User: What is the target?

Expert: It is the chaperone modulator CbpM from Fodinicurvata, possibly just one domain. The site is mostly helical, mixing hydrophobic and charged patches. Every structure here, and every gain, loss or tie, comes from computation rather than measurement.

User: The target sequence is MQGGDAVPLTLQDIVEQTRAAGLEISETEVRSYVSENWVLAEVREDTYYFDEADAARVKLIVELKRDMAVNDEAVPVILNLLDQLYGMREVLEDIGLAVERLPPSLRRELEDCLARVPGKS

The starting 70-residue minibinder is RRRYRDLFRGDARDYAEFAAEMEEALRAFKRYFKREVGREPTAEDIVLFLLSIMRRALEEFFRESILGLR

Co-folded model of the target and the binder:
Amino acid sequence: MQGGDAVPLTLQDIVEQTRAAGLEISETEVRSYVSENWVLAEVREDTYYFDEADAARVKLIVELKRDMAVNDEAVPVILNLLDQLYGMREVLEDIGLAVERLPPSLRRELEDCLARVPGKS
Amino acid sequence: RRRYRDLFRGDARDYAEFAAEMEEALRAFKRYFKREVGREPTAEDIVLFLLSIMRRALEEFFRESILGLR
Repeated sequence: MQGGDAVPLTLQDIVEQTRAAGLEISETEVRSYVSENWVLAEVREDTYYFDEADAARVKLIVELKRDMAVNDEAVPVILNLLDQLYGMREVLEDIGLAVERLPPSLRRELEDCLARVPGKS
Repeated sequence: RRRYRDLFRGDARDYAEFAAEMEEALRAFKRYFKREVGREPTAEDIVLFLLSIMRRALEEFFRESILGLR
């Protein structure tokens, strides 16, 4: 329990929430994600507990593997980059400009960048 | 030491919102990439996309902080 102010999620809760988002997963698969350190779990008396961030991370992993066909070797690389981006979001949020600019406007600017930079010129 | 939550002292809800926005960005990137390049993006293409986001954010930060432009 991460400070005791949130209701912990069980493995079954993770599976149910992921399925509610339209993504199929099993308890065995979630356990494998924990085994690979792709998602963290708190262990209490042989039982895994998760928080809201962990649930969102499981959804990300499922999307990477199923929708984007990312192989197991690349998953931790992509997750690491996402963690670094999340850290930058907090720094930029303190400046007061960045939160609104990164998610939606960044997508548009990146489309222009990808049209010019990755081998197009 | 925990990796993604412990790095930045973010709330679990804040991370979940970030994750949802990144899911949207990745889906948009996949559609854009397939339309413009004619194939599905690979893991390497996804990594380069994420690095481009990081580069853009750093450039904006340095422009505001280092150059002092107003």

The first candidate swaps binder Glu21 to Asn, giving up a salt bridge with target Arg89. Would it bind any differently?

Expert: No, predicted binding is essentially the same. Asn21 finds no lasting partner, so the bridge seems dispensable. The baseline, meaning the best design so far, stays.

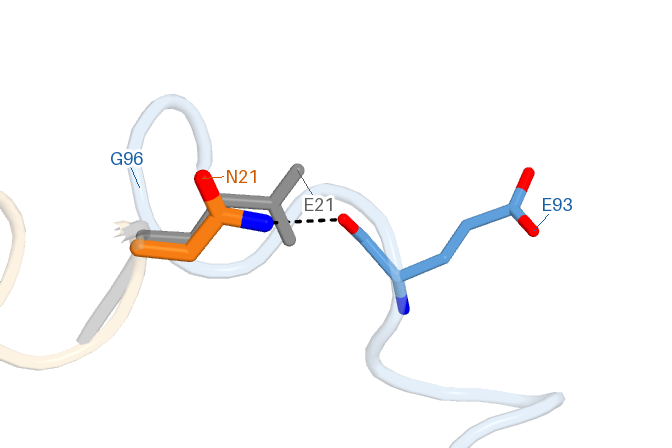
Glu21 to Asn near target Glu93 and Gly96, with the old side chain gray, the new one orange and target residues blue. Only one of the repeated predictions is pictured each time, with dashes for its possible hydrogen bonds; the text counts only contacts that most of the models share.

User: Binder Phe18 lies against target Leu82, Leu85, Tyr86 and Arg89. Does Phe18 to Ile leave affinity intact?

Expert: No, predicted affinity drops, so Phe18 stays. Ile18 reaches only target Tyr86 and Glu90; the shorter, branched side chain probably cannot fill the ring's space.

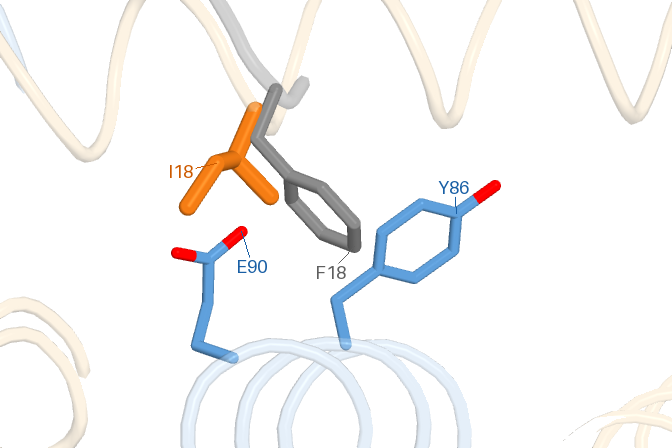
Phe18 to Ile, with target Tyr86 and Glu90.

User: Binder Glu23 touches target Leu60 and Glu63. Is the Glu23 to Gln candidate predicted to bind more strongly?

Expert: Yes, it appears to, and it becomes the baseline. Gln23 hydrogen-bonds to target Glu63. The neutral amide likely helps by replacing repulsion between two acids with an attraction.

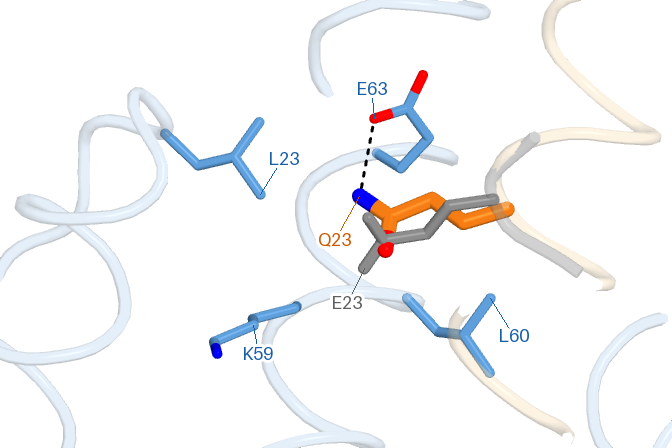
Glu23 to Gln, with target Lys59, Leu60 and Glu63.

User: Is binding worse or better with Met22 to Ser and Leu69 to Ile? Met22 contacts target Leu82, while Leu69 has no steady partner.

Expert: Neither; the prediction is unchanged, as is the baseline. Ser22 only grazes target Leu60 and Leu82, and Ile69 stays free, suggesting the methionine contact is not essential.

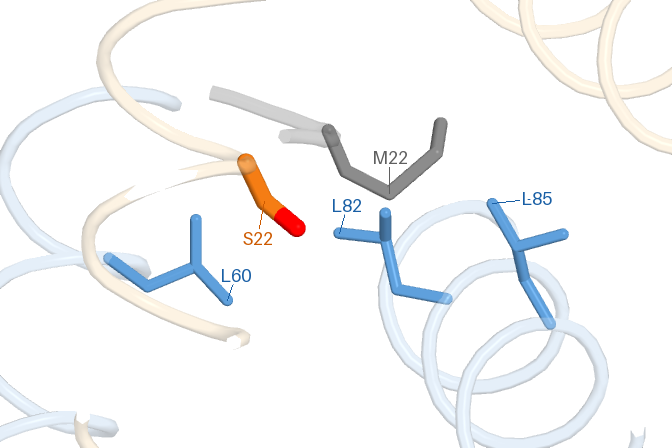
Met22 to Ser, with target Leu60, Leu82 and Leu85.

User: Binder Tyr15 touches target Ala53 and Tyr86 and hydrogen-bonds to Arg57; binder Ala19 meets Ala56 and Leu60. How does Tyr15 to Val with Ala19 to Tyr compare?

Expert: It is predicted to bind comparably and is not adopted. Val15 loses target Arg57, but Tyr19 hydrogen-bonds to both Arg57 and Asp83. One tyrosine may be standing in for the other.

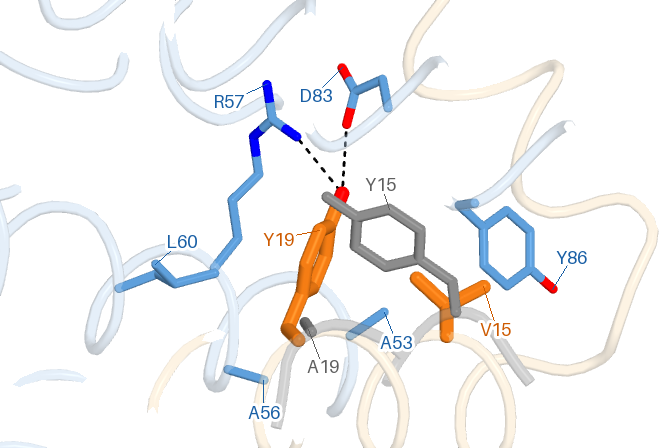
Tyr15 to Val and Ala19 to Tyr, with target Ala53, Arg57, Leu60, Asp83 and Tyr86.

User: Do Val47 to Ile and Phe61 to Ser disrupt association? The old residues touch target Leu81 and Val91, respectively.

Expert: No, predicted association improves, and both swaps enter the baseline. Ile47 spans target Val77, Ile78 and Leu81, while Ser61 just brushes Val91. Fuller hydrophobic packing is a plausible reason, though neither swap is tested alone.

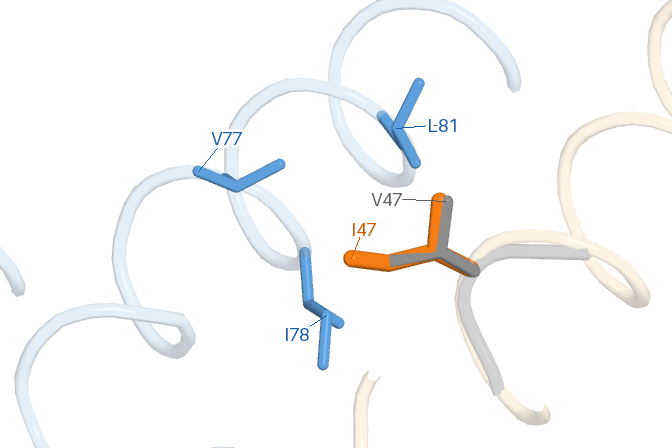
Val47 to Ile, with target Val77, Ile78 and Leu81.

User: Would Phe8 to Ser, Gly10 to Glu and Arg13 to Tyr change binding? Phe8 rests on target Gly87, Gly10 skims Tyr86 and Arg89, and Arg13's backbone hydrogen-bonds to Glu52.

Expert: No, the prediction is about level, so the baseline holds. Ser8 and Glu10 lack steady partners, and Tyr13 leans on target Glu52. A new salt bridge from binder Arg5 to target Asp54 may offset the losses.

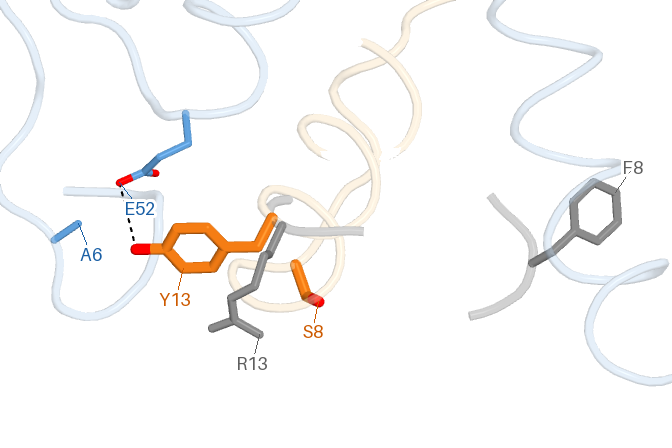
Phe8 to Ser and Arg13 to Tyr, with target Ala6 and Glu52.

User: Binder Arg3 is in faint contact with target Leu40, as Asp14 is with Tyr86 and Arg89. Does affinity survive Arg3 to Pro and Asp14 to Ser?

Expert: No, computed affinity falls, and the pair is discarded. Pro3 still grazes target Leu40, and Ser14 grazes Tyr86. These small contact changes do not explain the loss.

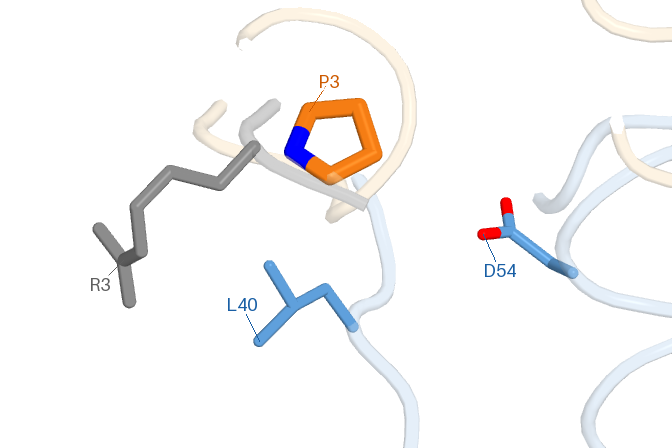
Arg3 to Pro, with target Leu40 and Asp54.

User: Is Phe8 to Ser with Leu48 to Arg predicted to bind more strongly? Phe8 meets target Gly87, and Leu48 hardly reaches Cys113.

Expert: No, it appears comparable, and the baseline stands. Ser8 touches target Tyr86, while Arg48 has no stable contact. Again, the Phe8 ring looks replaceable.

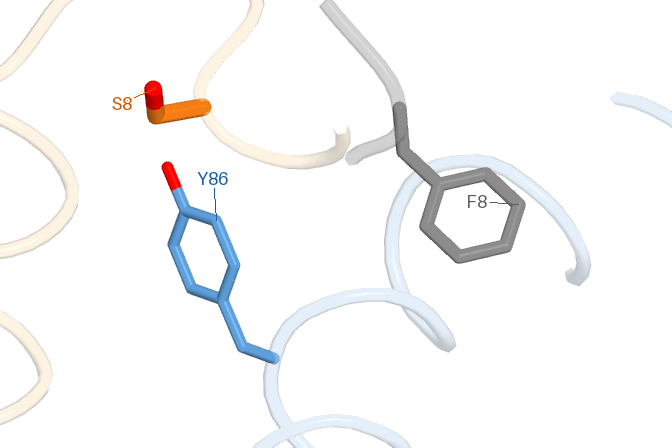
Phe8 to Ser, with target Tyr86.

User: Is binding worse or better with Ala28 to Gly, Phe33 to Met and Phe49 to Ile? Ala28 has no partner; Phe33 touches target Leu114, and Phe49 touches Leu110.

Expert: Worse, by prediction, so none is kept. No new residue holds onto the target, and binder Leu50 loses target Leu85. Lost aromatic packing or a helix loosened by glycine could be responsible.

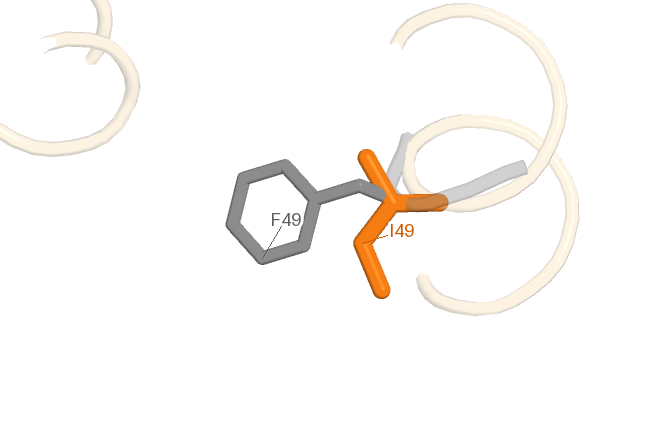
Phe49 to Ile, with no target residue close enough to draw.

User: How does Phe33 to Met, Arg56 to Ile and Ser61 to Leu compare with the baseline? The old residues touch target Leu114, Ile95 and, lightly, Val91, respectively.

Expert: Modelled binding is similar, so the baseline remains. Met33 loses its contact, Ile56 meets target Ile95, Ala98 and Arg101, and Leu61 only skims Val91. The gains and losses may cancel.

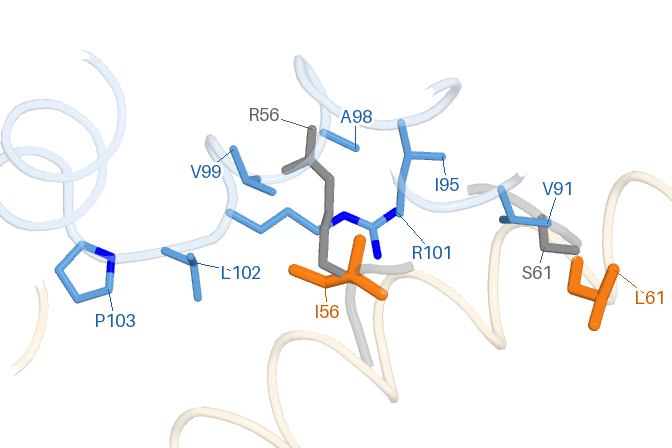
Arg56 to Ile and Ser61 to Leu, with target Val91, Ile95, Ala98 and Arg101.

User: Do Ala12 to Met, Gln23 to Arg and Leu26 to Ala disrupt association? Ala12 touches target Glu52, Gln23 hydrogen-bonds to Glu63, and Leu26 contacts Met68.

Expert: Yes, predicted association weakens, and they are dropped. Arg23 forms a salt bridge with target Glu63, Met12 meets Asp51 and Ala53, and Ala26 retains Met68. However, the binder shifts and loses contacts with target Leu60 and Leu85, which may outweigh the bridge.

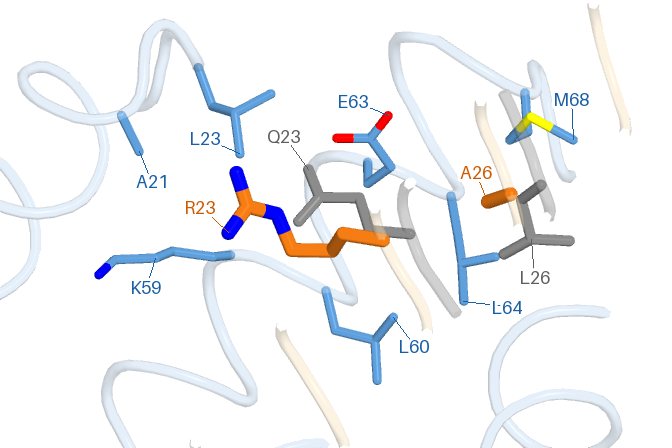
Gln23 to Arg and Leu26 to Ala, with target Lys59, Leu60, Glu63 and Met68.

User: Would Ile47 to Tyr, Ser52 to Tyr and Ala57 to Phe alter binding? Ile47 covers target Val77, Ile78 and Leu81, Ser52 brushes Cys113, and Ala57 meets Met88, Val91 and Leu92.

Expert: Yes, predicted binding is far weaker, so the baseline stays. Tyr47 loses target Ile78, Tyr52 has no steady partner, and Phe57 now meets Leu85, Arg89 and Leu92. The rings may be too bulky for this face, though no single one can be blamed.

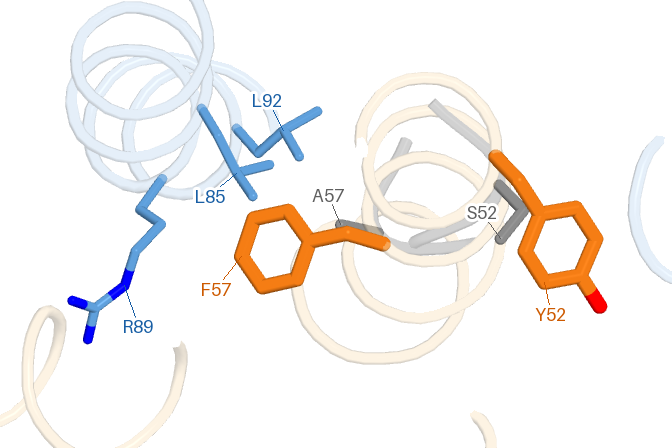
Ser52 to Tyr and Ala57 to Phe, with target Leu85, Arg89 and Leu92.

User: Do Arg5 to Phe, Phe8 to Tyr and Asp14 to Ser preserve affinity? Arg5 forms a salt bridge with target Asp51, Phe8 touches Gly87, and Asp14 grazes Tyr86 and Arg89.

Expert: Predicted affinity actually rises, making this the baseline. Phe5 lies against target Ala53 and Tyr86. Tyr8 covers Asp83, Tyr86 and Gly87, with a backbone hydrogen bond to Arg89, and Ser14 hydrogen-bonds to Tyr86. Surrounding that target tyrosine probably helps, but the credit belongs to the set, since Ser14 also appears in a losing candidate.

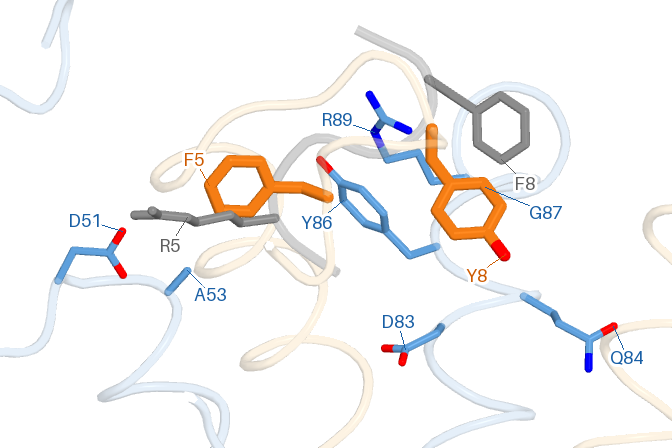
Arg5 to Phe and Phe8 to Tyr, with target Asp51, Ala53, Asp83, Tyr86, Gly87 and Arg89.

User: Is Leu7 to Ala with Ser61 to Phe predicted to bind more strongly? Leu7 has no steady partner, and Ser61 skims target Val91.

Expert: No, it appears weaker and is not kept. Ala7 stays free, and Phe61 reaches target Leu92 and Ile95. The binder shifts, though, and its Phe5 and Tyr8 both lose target Tyr86, a likely cost.

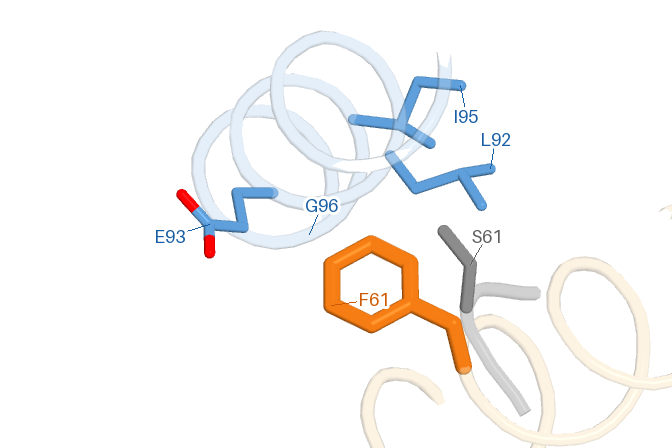
Ser61 to Phe, with target Leu92 and Ile95.

User: Binder Arg1 touches target Glu42, hydrogen-bonds to Ala41's backbone and forms a salt bridge with Asp54. Is binding worse or better with Arg1 to Asn?

Expert: Worse, in the prediction, so Arg1 stays. Asn1 makes no lasting contact, probably lacking the reach and positive charge this acidic patch favors.

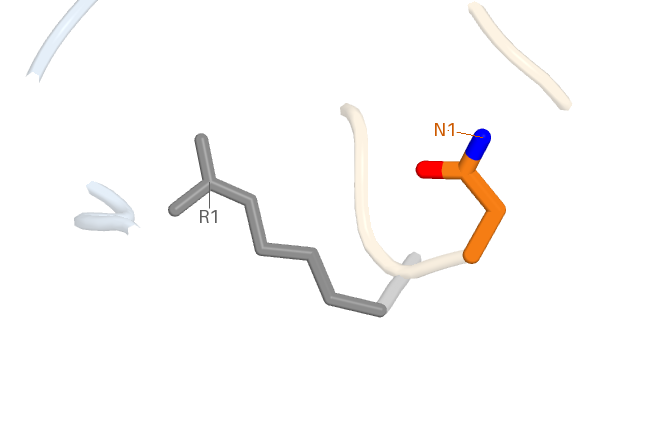
Arg1 to Asn, with no target residue close enough to draw.

User: Which design is best overall?

Expert: It carries Glu23 to Gln, Val47 to Ile, Phe61 to Ser, Arg5 to Phe, Phe8 to Tyr and Asp14 to Ser. It is predicted to bind far better than the start, with a confidently modelled interface.

Its sequence is RRRYFDLYRGDARSYAEFAAEMQEALRAFKRYFKREVGREPTAEDIILFLLSIMRRALEESFRESILGLR

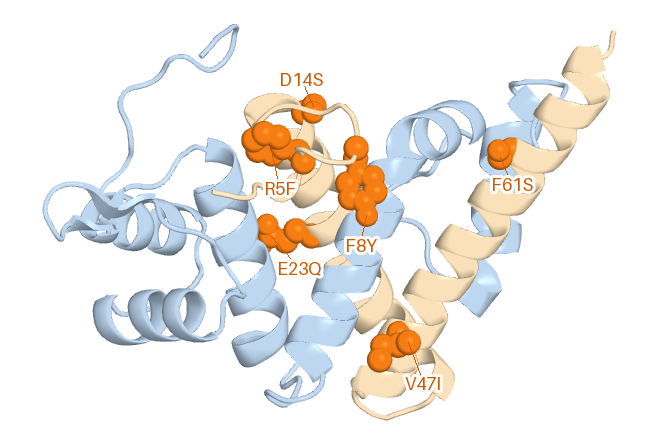
The final complex, with the target pale blue, the binder pale orange and side chains changed from the start as orange spheres.

User: What does this target want from a binder?

Expert: Single swaps give the clearest guidance. The predictions favor binder Arg1 by target Glu42 and Asp54, aromatic Phe18 against Leu85 and Tyr86, and neutral Gln23 beside Glu63.

Grouped swaps support binder Phe5, Tyr8 and Ser14 around target Tyr86, and Ile47 with a small residue at 61. Binder Ile46, Ile47, Leu50 and Met54 cover the hydrophobic face formed by target Ile78, Leu81, Leu85 and Met88, although only position 47 among these is varied.

The predictions disfavor an acid facing target Glu63, shortening binder Arg1 or Phe18, and placing rings at binder positions 47, 52 and 57 together. They also caution against new contacts that come at the expense of those with target Leu85 or Tyr86.